Engineer: The target is putative gem-associated protein 7 from Aspidochirotida, possibly just one domain of it.

Target sequence: MNPNVNNTDQEDRAFLRRRFLQCLVAQRNEAAVFRMHNGLVVNAKFGTMDIDFLRIHVSALETPMGIVPEAIIRTRDIISFAFPSTP

Starting nanobody, numbered sequentially along the chain: QVQLQESGGGLVQAGGSLRLSCAASGSTSGIEDMGWYRQAPGKEREFVATISRGGSTYYADSVKGRFTISRDNAKNTVYLQMNSLKPEDTAVYYCAVEKALSRGSPLYELYWGQGTQVTVSS

Predicted structure:
Amino acid sequence: MNPNVNNTDQEDRAFLRRRFLQCLVAQRNEAAVFRMHNGLVVNAKFGTMDIDFLRIHVSALETPMGIVPEAIIRTRDIISFAFPSTP
Amino acid sequence: QVQLQESGGGLVQAGGSLRLSCAASGSTSGIEDMGWYRQAPGKEREFVATISRGGSTYYADSVKGRFTISRDNAKNTVYLQMNSLKPEDTAVYYCAVEKALSRGSPLYELYWGQGTQVTVSS
């Protein structure tokens, strides 16, 4: 149990949100795997997430019909996404 | 294939207004969200506004109350009315369109316009 997970003032929350977006910048062009609510699992290169957290911009989206150069995955349509990045 | 044609950019004094338009043509069946992004020199492209096919809108905090997005579904055209413009709004504005990969698909192709310059002088 960690009762000291700090729910800090508004400046701390903005700082954490900014750090999250900055961590995602480091993942630019990295392979990502998206688990979709409809049961699909899709692979693409991560681009960025819009500041409103509604859209994830990806490239090289793999589909049965080929590679889609630029695509959008809406955050409401995903269960999770992960960067399987190898060691 | 979807082609996007933007218009309406230009030079305007601070406090002024501009109206951007973006018409989509080609294979427009399956277009859902249409919207606008902008990129100022030396900055990352940032979200401005989107509108769904059903008319639901969403705005970046920096433009709320000043910008209004609308669309004409019969013409596959999205508009951005920009009022009370500030020098900080100076950027290349890009139209963006999300088209479902196939009917019922949760995956969307992203199409970009060429961009139109908006310059707000003080």

Analyst: All structures and binding outcomes here come from computational prediction, not from measurement.

Engineer: What happens with Tyr108Glu/Leu110Phe in the binder's CDR3?

Analyst: Computed binding goes down sharply, so the starting design stays. Originally, Tyr108 and Leu110 form backbone hydrogen bonds with the target's Ile72 and Glu70, while their side chains rest against its Arg74 and its Glu70 to Ile72 strand, respectively. The candidate has no reliable modelled placement, so its contacts cannot explain the drop.

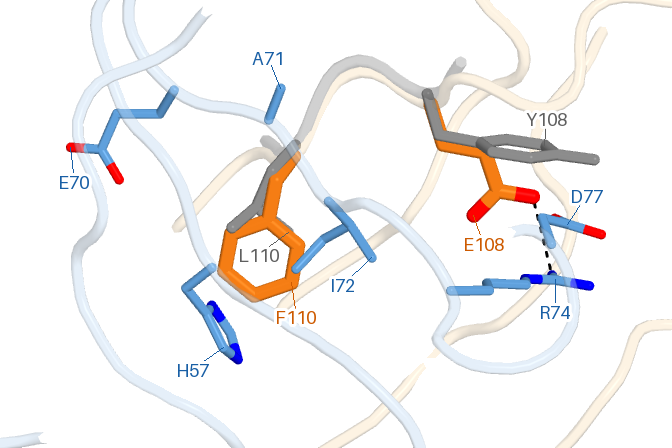
Leu110Phe and Tyr108Glu near target Glu70, Ile72 and Arg74, with old side chains gray, new ones orange and target residues blue. Dashes in these pictures mark polar contacts in a single prediction; the discussion ignores those that don't recur across predictions.

Engineer: How about Tyr58Lys in CDR2 with Leu101Glu in CDR3?

Analyst: Predicted affinity is essentially unchanged, and neither mutation is kept. Position 58 still touches the target's Leu54, and position 101 its Thr63, though the binder's Thr50 loses a hydrogen bond to target Arg55. Both contacts seem to tolerate charged side chains here.

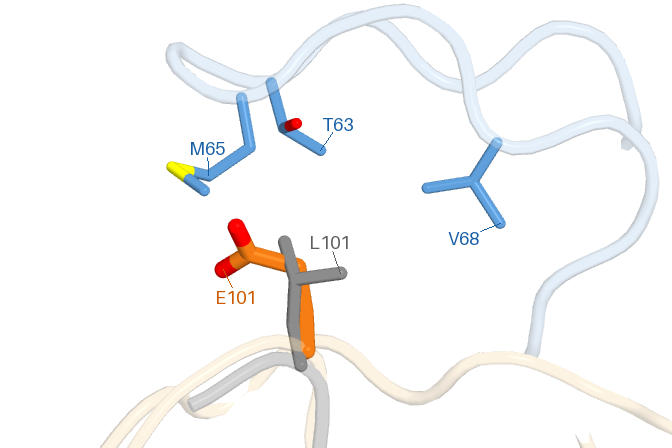
Leu101Glu with target Thr63, Met65 and Val68.

Engineer: And Tyr58Asn/Leu101Gly/Leu110Phe?

Analyst: That is predicted to weaken binding greatly, and it is dropped. It shrinks the side chains meeting the target's Leu54 and Thr63, and no dependable bound structure emerges. Leu110Phe also appears in the first candidate, so the ring may fit poorly against the target strand, but it is never tested alone.

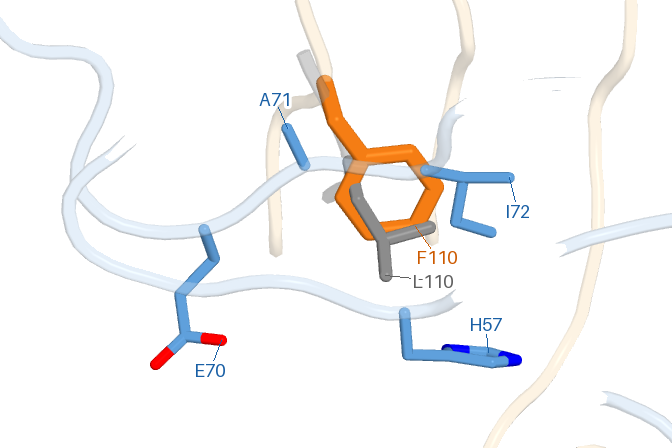
Leu110Phe beside target His57, Glu70, Ala71 and Ile72.

Engineer: What does Pro106Met/Tyr108Leu do in CDR3?

Analyst: Computed binding holds about level, so the starting design remains. Met106 keeps proline's contacts with the target's Met36 and Asp77 and also reaches Asn38. Leu108 preserves the backbone bond to target Ile72 and lies against Ile72 and Arg74, so that bond does not need an aromatic side chain.

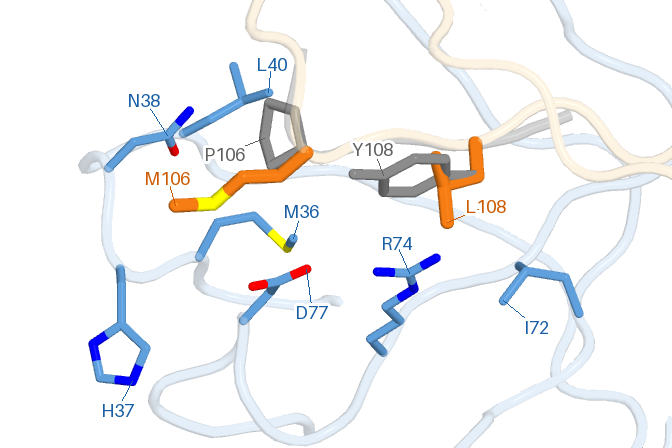
Pro106Met and Tyr108Leu among target Met36, Asn38, Ile72, Arg74 and Asp77.

Engineer: What about Pro106Lys/Glu109Arg, in the same loop?

Analyst: Predicted affinity is higher, making this the best design so far. Lys106 leaves the target's Met36 but stays against Asp77, while Arg109 adds target Pro69 to its Val68 contact. The binder's Gly104 and Ser105 gain backbone hydrogen bonds to target Asn38, and Leu101 shifts from target Thr63 to Val68. Positive charge may suit the nearby acidic target residues, though neither mutation makes a salt bridge or can be credited separately.

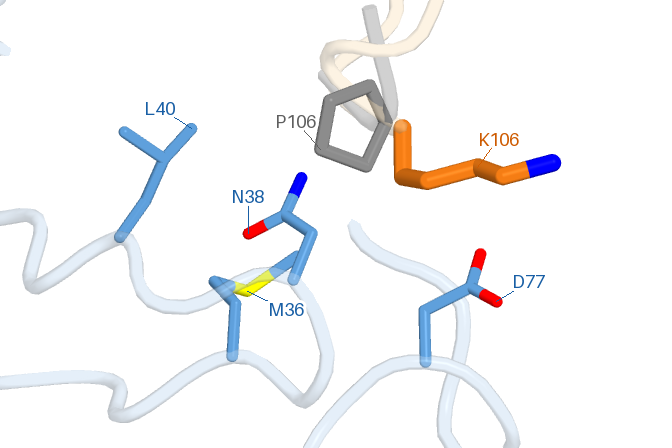
Pro106Lys near target Met36, Asn38 and Asp77.

Engineer: From there, what about Asp33Gln in CDR1 with Tyr108Leu?

Analyst: Computed binding goes down, and the pair is discarded. Asp33 forms salt bridges with the target's Arg55 and Arg74, whereas neutral Gln33 finds no lasting partner. Leu108 lacks tyrosine's hydrogen bond to Arg74, and the binder's Glu98 loses its bridge there too. Taking polar partners from these arginines is a plausible cost.

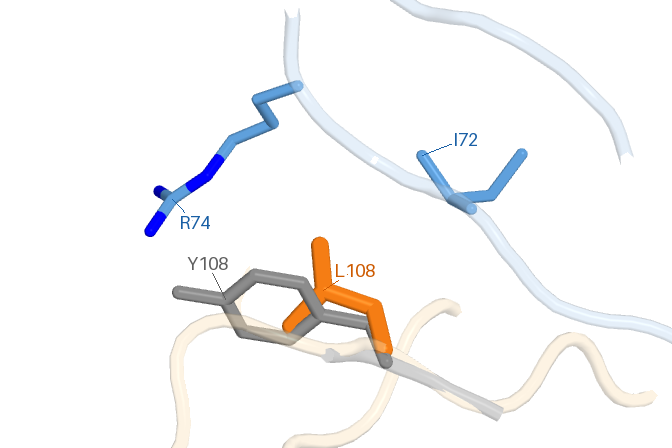
Tyr108Leu beside target Ile72 and Arg74.

Engineer: And Asp33Glu/Tyr58Asn?

Analyst: This is predicted to strengthen binding and becomes the best design so far. Glu33 touches the target's Arg74 without aspartate's salt bridges, and Asn58 keeps target Leu54 but gives up Asp52. Meanwhile, the binder's framework residues Tyr37 and Phe47 regain contact with target Asp50. Better framework seating may outweigh the lost bridges, which evidently are not essential.

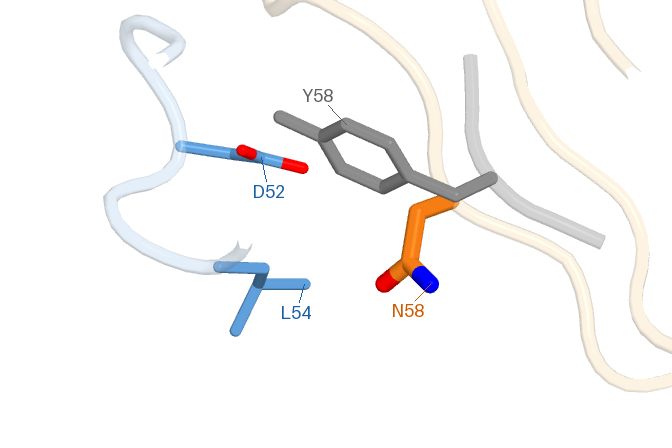
Tyr58Asn near target Asp52 and Leu54.

Engineer: How does Asn58Lys/Lys106Pro compare?

Analyst: Predicted affinity is much lower, so both are rejected. Lys58 trades the target's Leu54 for a salt bridge with Asp52, but sits near the likewise positive Arg55. Pro106 recovers target Met36, yet the binder's Tyr37 loses its hydrogen bonds to target Asp50 and His57. Lys58 is tolerated in an earlier candidate, so charge repulsion alone is a doubtful explanation.

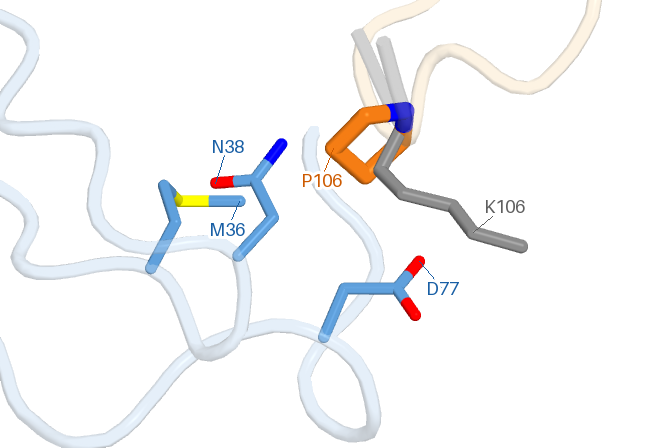
Lys106Pro with target Met36, Asn38 and Asp77.

Engineer: What comes of Glu33Lys/Arg109Trp?

Analyst: Computed binding goes down steeply, and the best design so far stands. Glu33 normally meets the target's Arg74, and Arg109 its Val68 and Pro69. Lysine could repel that arginine and tryptophan could crowd the loop, but with no trustworthy structure these remain guesses.

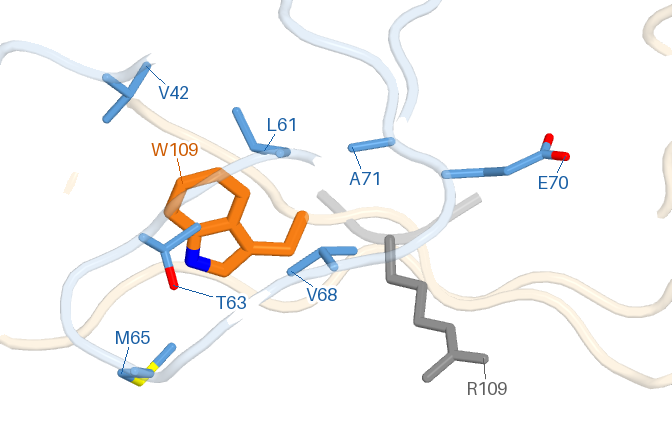
Arg109Trp near target Leu61, Thr63, Val68 and Glu70.

Engineer: And Thr50Gln in CDR2 with Glu98Trp in CDR3?

Analyst: The pair is predicted to weaken binding and is set aside. Gln50 hydrogen bonds to the target's Arg55, which threonine only grazes. Trp98 lies against target Arg55 and Ile72 but forfeits glutamate's bridge to Arg74, and the binder's Asn58 leaves target Leu54. Enlarging both residues might overfill the space around Arg55.

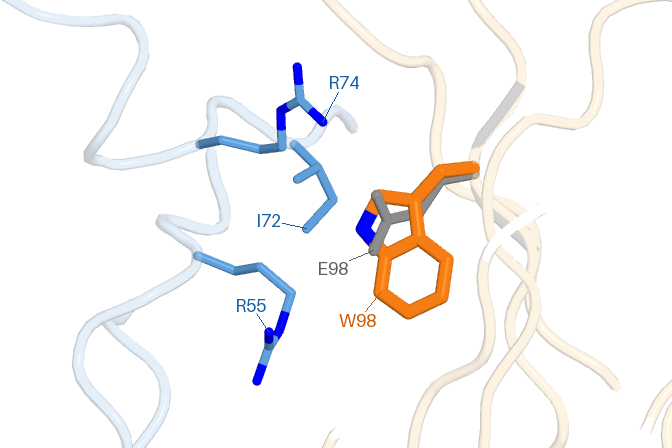
Glu98Trp among target Arg55, Ile72 and Arg74.

Engineer: What about Glu98Asp/Leu101Phe/Ser105Ala, all in CDR3?

Analyst: Predicted affinity is lower, and none carries forward. Asp98 retains the bridge to the target's Arg74, and Phe101 extends from target Val68 to Leu61 and Thr63. However, Ala105 loses serine's backbone bond to target Asn38, and the binder's Arg109 slips off target Pro69. Wider hydrophobic contact does not ensure a gain.

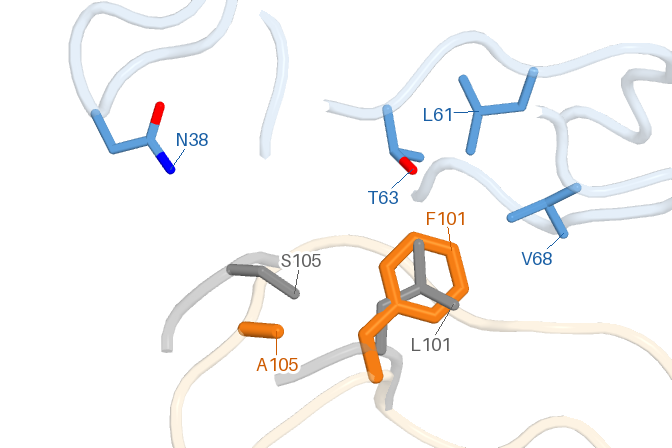
Leu101Phe and Ser105Ala near target Asn38, Leu61, Thr63 and Val68.

Engineer: How does Ser105Asp/Tyr108Leu fare?

Analyst: Computed binding goes down a long way, so it is not adopted. Asp105 no longer bonds to the target's Asn38, Leu108 again lacks the hydrogen bond to target Arg74, and the binder's Asn58 loses target Leu54. These modest changes do not fully explain so large a drop.

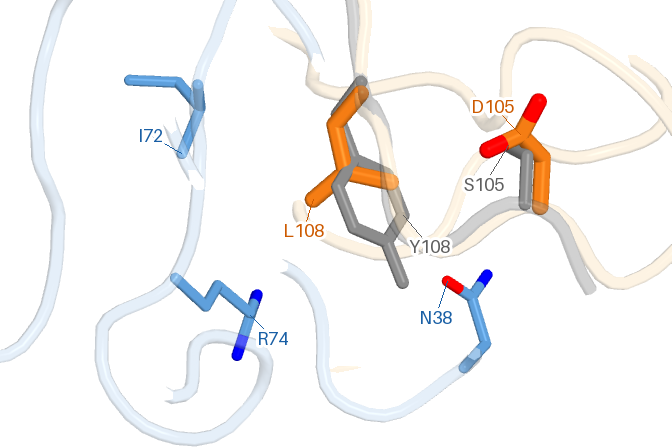
Tyr108Leu and Ser105Asp with target Asn38, Ile72 and Arg74.

Engineer: And Glu33Leu with Gly104Phe in CDR3?

Analyst: They are predicted to weaken binding, leaving the best design so far in place. Leu33 only brushes the target's Arg55 and Arg74. Phe104 makes a backbone bond to target Asn38, which glycine hardly reaches here, but the binder's Asn58 loses target Leu54. An acid probably suits the arginines better than leucine does.

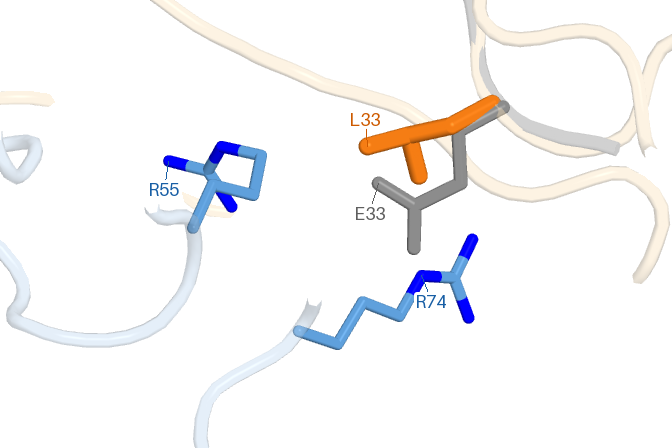
Glu33Leu beside target Arg55 and Arg74.

Engineer: What happens with Lys106Pro/Arg109Lys?

Analyst: Predicted affinity is far lower, and both are dropped. Pro106 again touches the target's Met36, while Lys109 keeps target Val68 but misses Pro69. The binder's Tyr37 and Phe47 no longer rest against target Asp50. Both returns to proline come with lost framework contacts, suggesting that position 106 influences how the whole binder sits, though neither isolates it.

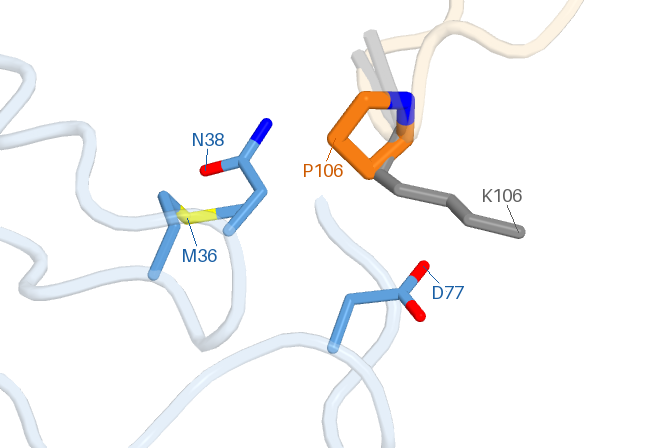
Lys106Pro near target Met36, Asn38 and Asp77.

Engineer: What about Glu32Ser in CDR1 with Leu107Met in CDR3?

Analyst: Computed binding goes down, so neither stays. Ser32 gains a hydrogen bond to the target's Arg74, which glutamate scarcely meets. Met107 keeps target Val42 and Leu61 but loses Ile73, and the binder's Ser105 loses its bond to target Asn38. Branched leucine may fill this hydrophobic patch better.

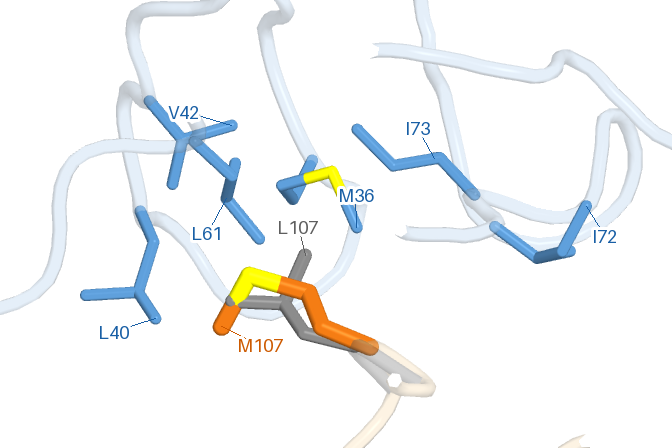
Leu107Met among target Val42, Leu61 and Ile73.

Engineer: And Asn58Ala/Glu98Phe, with Arg103Pro in CDR3?

Analyst: Predicted affinity is higher, and this becomes the best design so far. Phe98 gives up the salt bridge to the target's Arg74 and lies against its Arg55 and Ile72. Ala58 only skims target Asp52, Leu54 and Arg55, and position 103 has no stable contact before or after. Phenylalanine may fit the nonpolar surfaces and proline may stiffen the loop. Yet Trp98 makes similar contacts in a candidate predicted to bind more weakly, so contacts alone do not explain the gain.

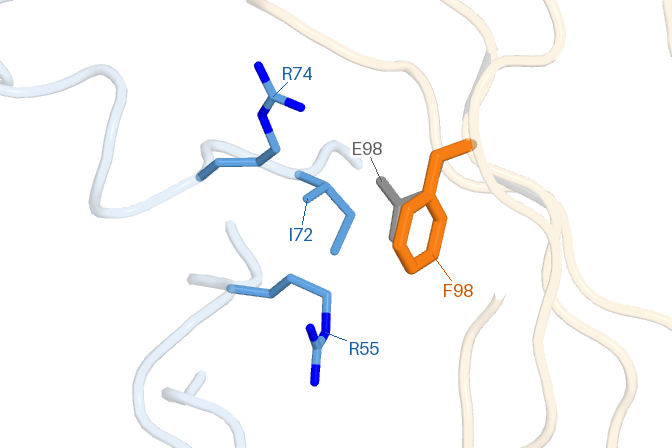
Glu98Phe with target Arg55, Ile72 and Arg74.

Engineer: Which design is best overall?

Analyst: That last candidate, carrying Asp33Glu/Tyr58Ala/Glu98Phe/Arg103Pro/Pro106Lys/Glu109Arg. Its predicted affinity is much higher than the starting design's, and its modelled interface is confident.

Final sequence: QVQLQESGGGLVQAGGSLRLSCAASGSTSGIEEMGWYRQAPGKEREFVATISRGGSTAYADSVKGRFTISRDNAKNTVYLQMNSLKPEDTAVYYCAVFKALSPGSKLYRLYWGQGTQVTVSS

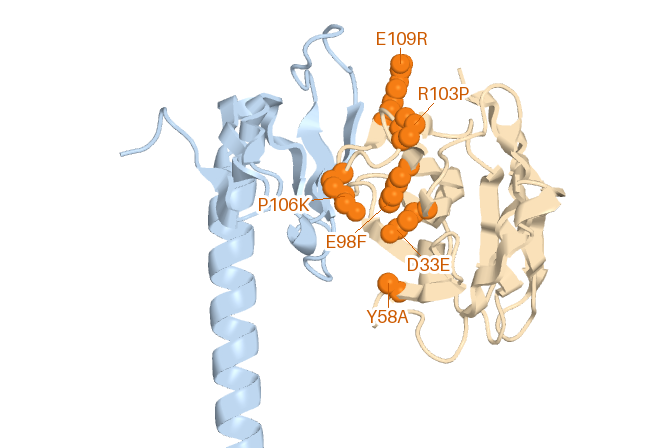
The final complex, with the target pale blue, the binder pale orange and side chains that differ from the start as orange spheres.

Engineer: So what does this target want from a binder?

Analyst: The predictions favor a CDR3 whose backbone pairs with the target's Glu70 and Ile72, through the binder's Leu110 and Tyr108. Beside them, Leu107 covers target Met36, Val42, Leu61 and Ile73. The framework matters too: Tyr37 bonds to target Asp50 and His57, Phe47 lies over Asp50, Asp52 and Arg55, Trp112 bonds to Glu70, and Glu44 bridges to Arg28.

Among the varied binder positions, they favor lysine at 106 by target Asp77, despite its closeness to Arg74, and arginine at 109 by Val68. An acid at 33 and phenylalanine at 98 appear to suit the region around target Arg55 and Arg74, while 58 can be small.

They argue against lysine or neutral residues at 33, phenylalanine at 110, replacing Tyr108 or Leu107, and restoring proline at 106, although every mutation comes with others, so individual blame is uncertain. Above all, avoid chasing an extra salt bridge or hydrogen bond at the expense of the framework and strand contacts.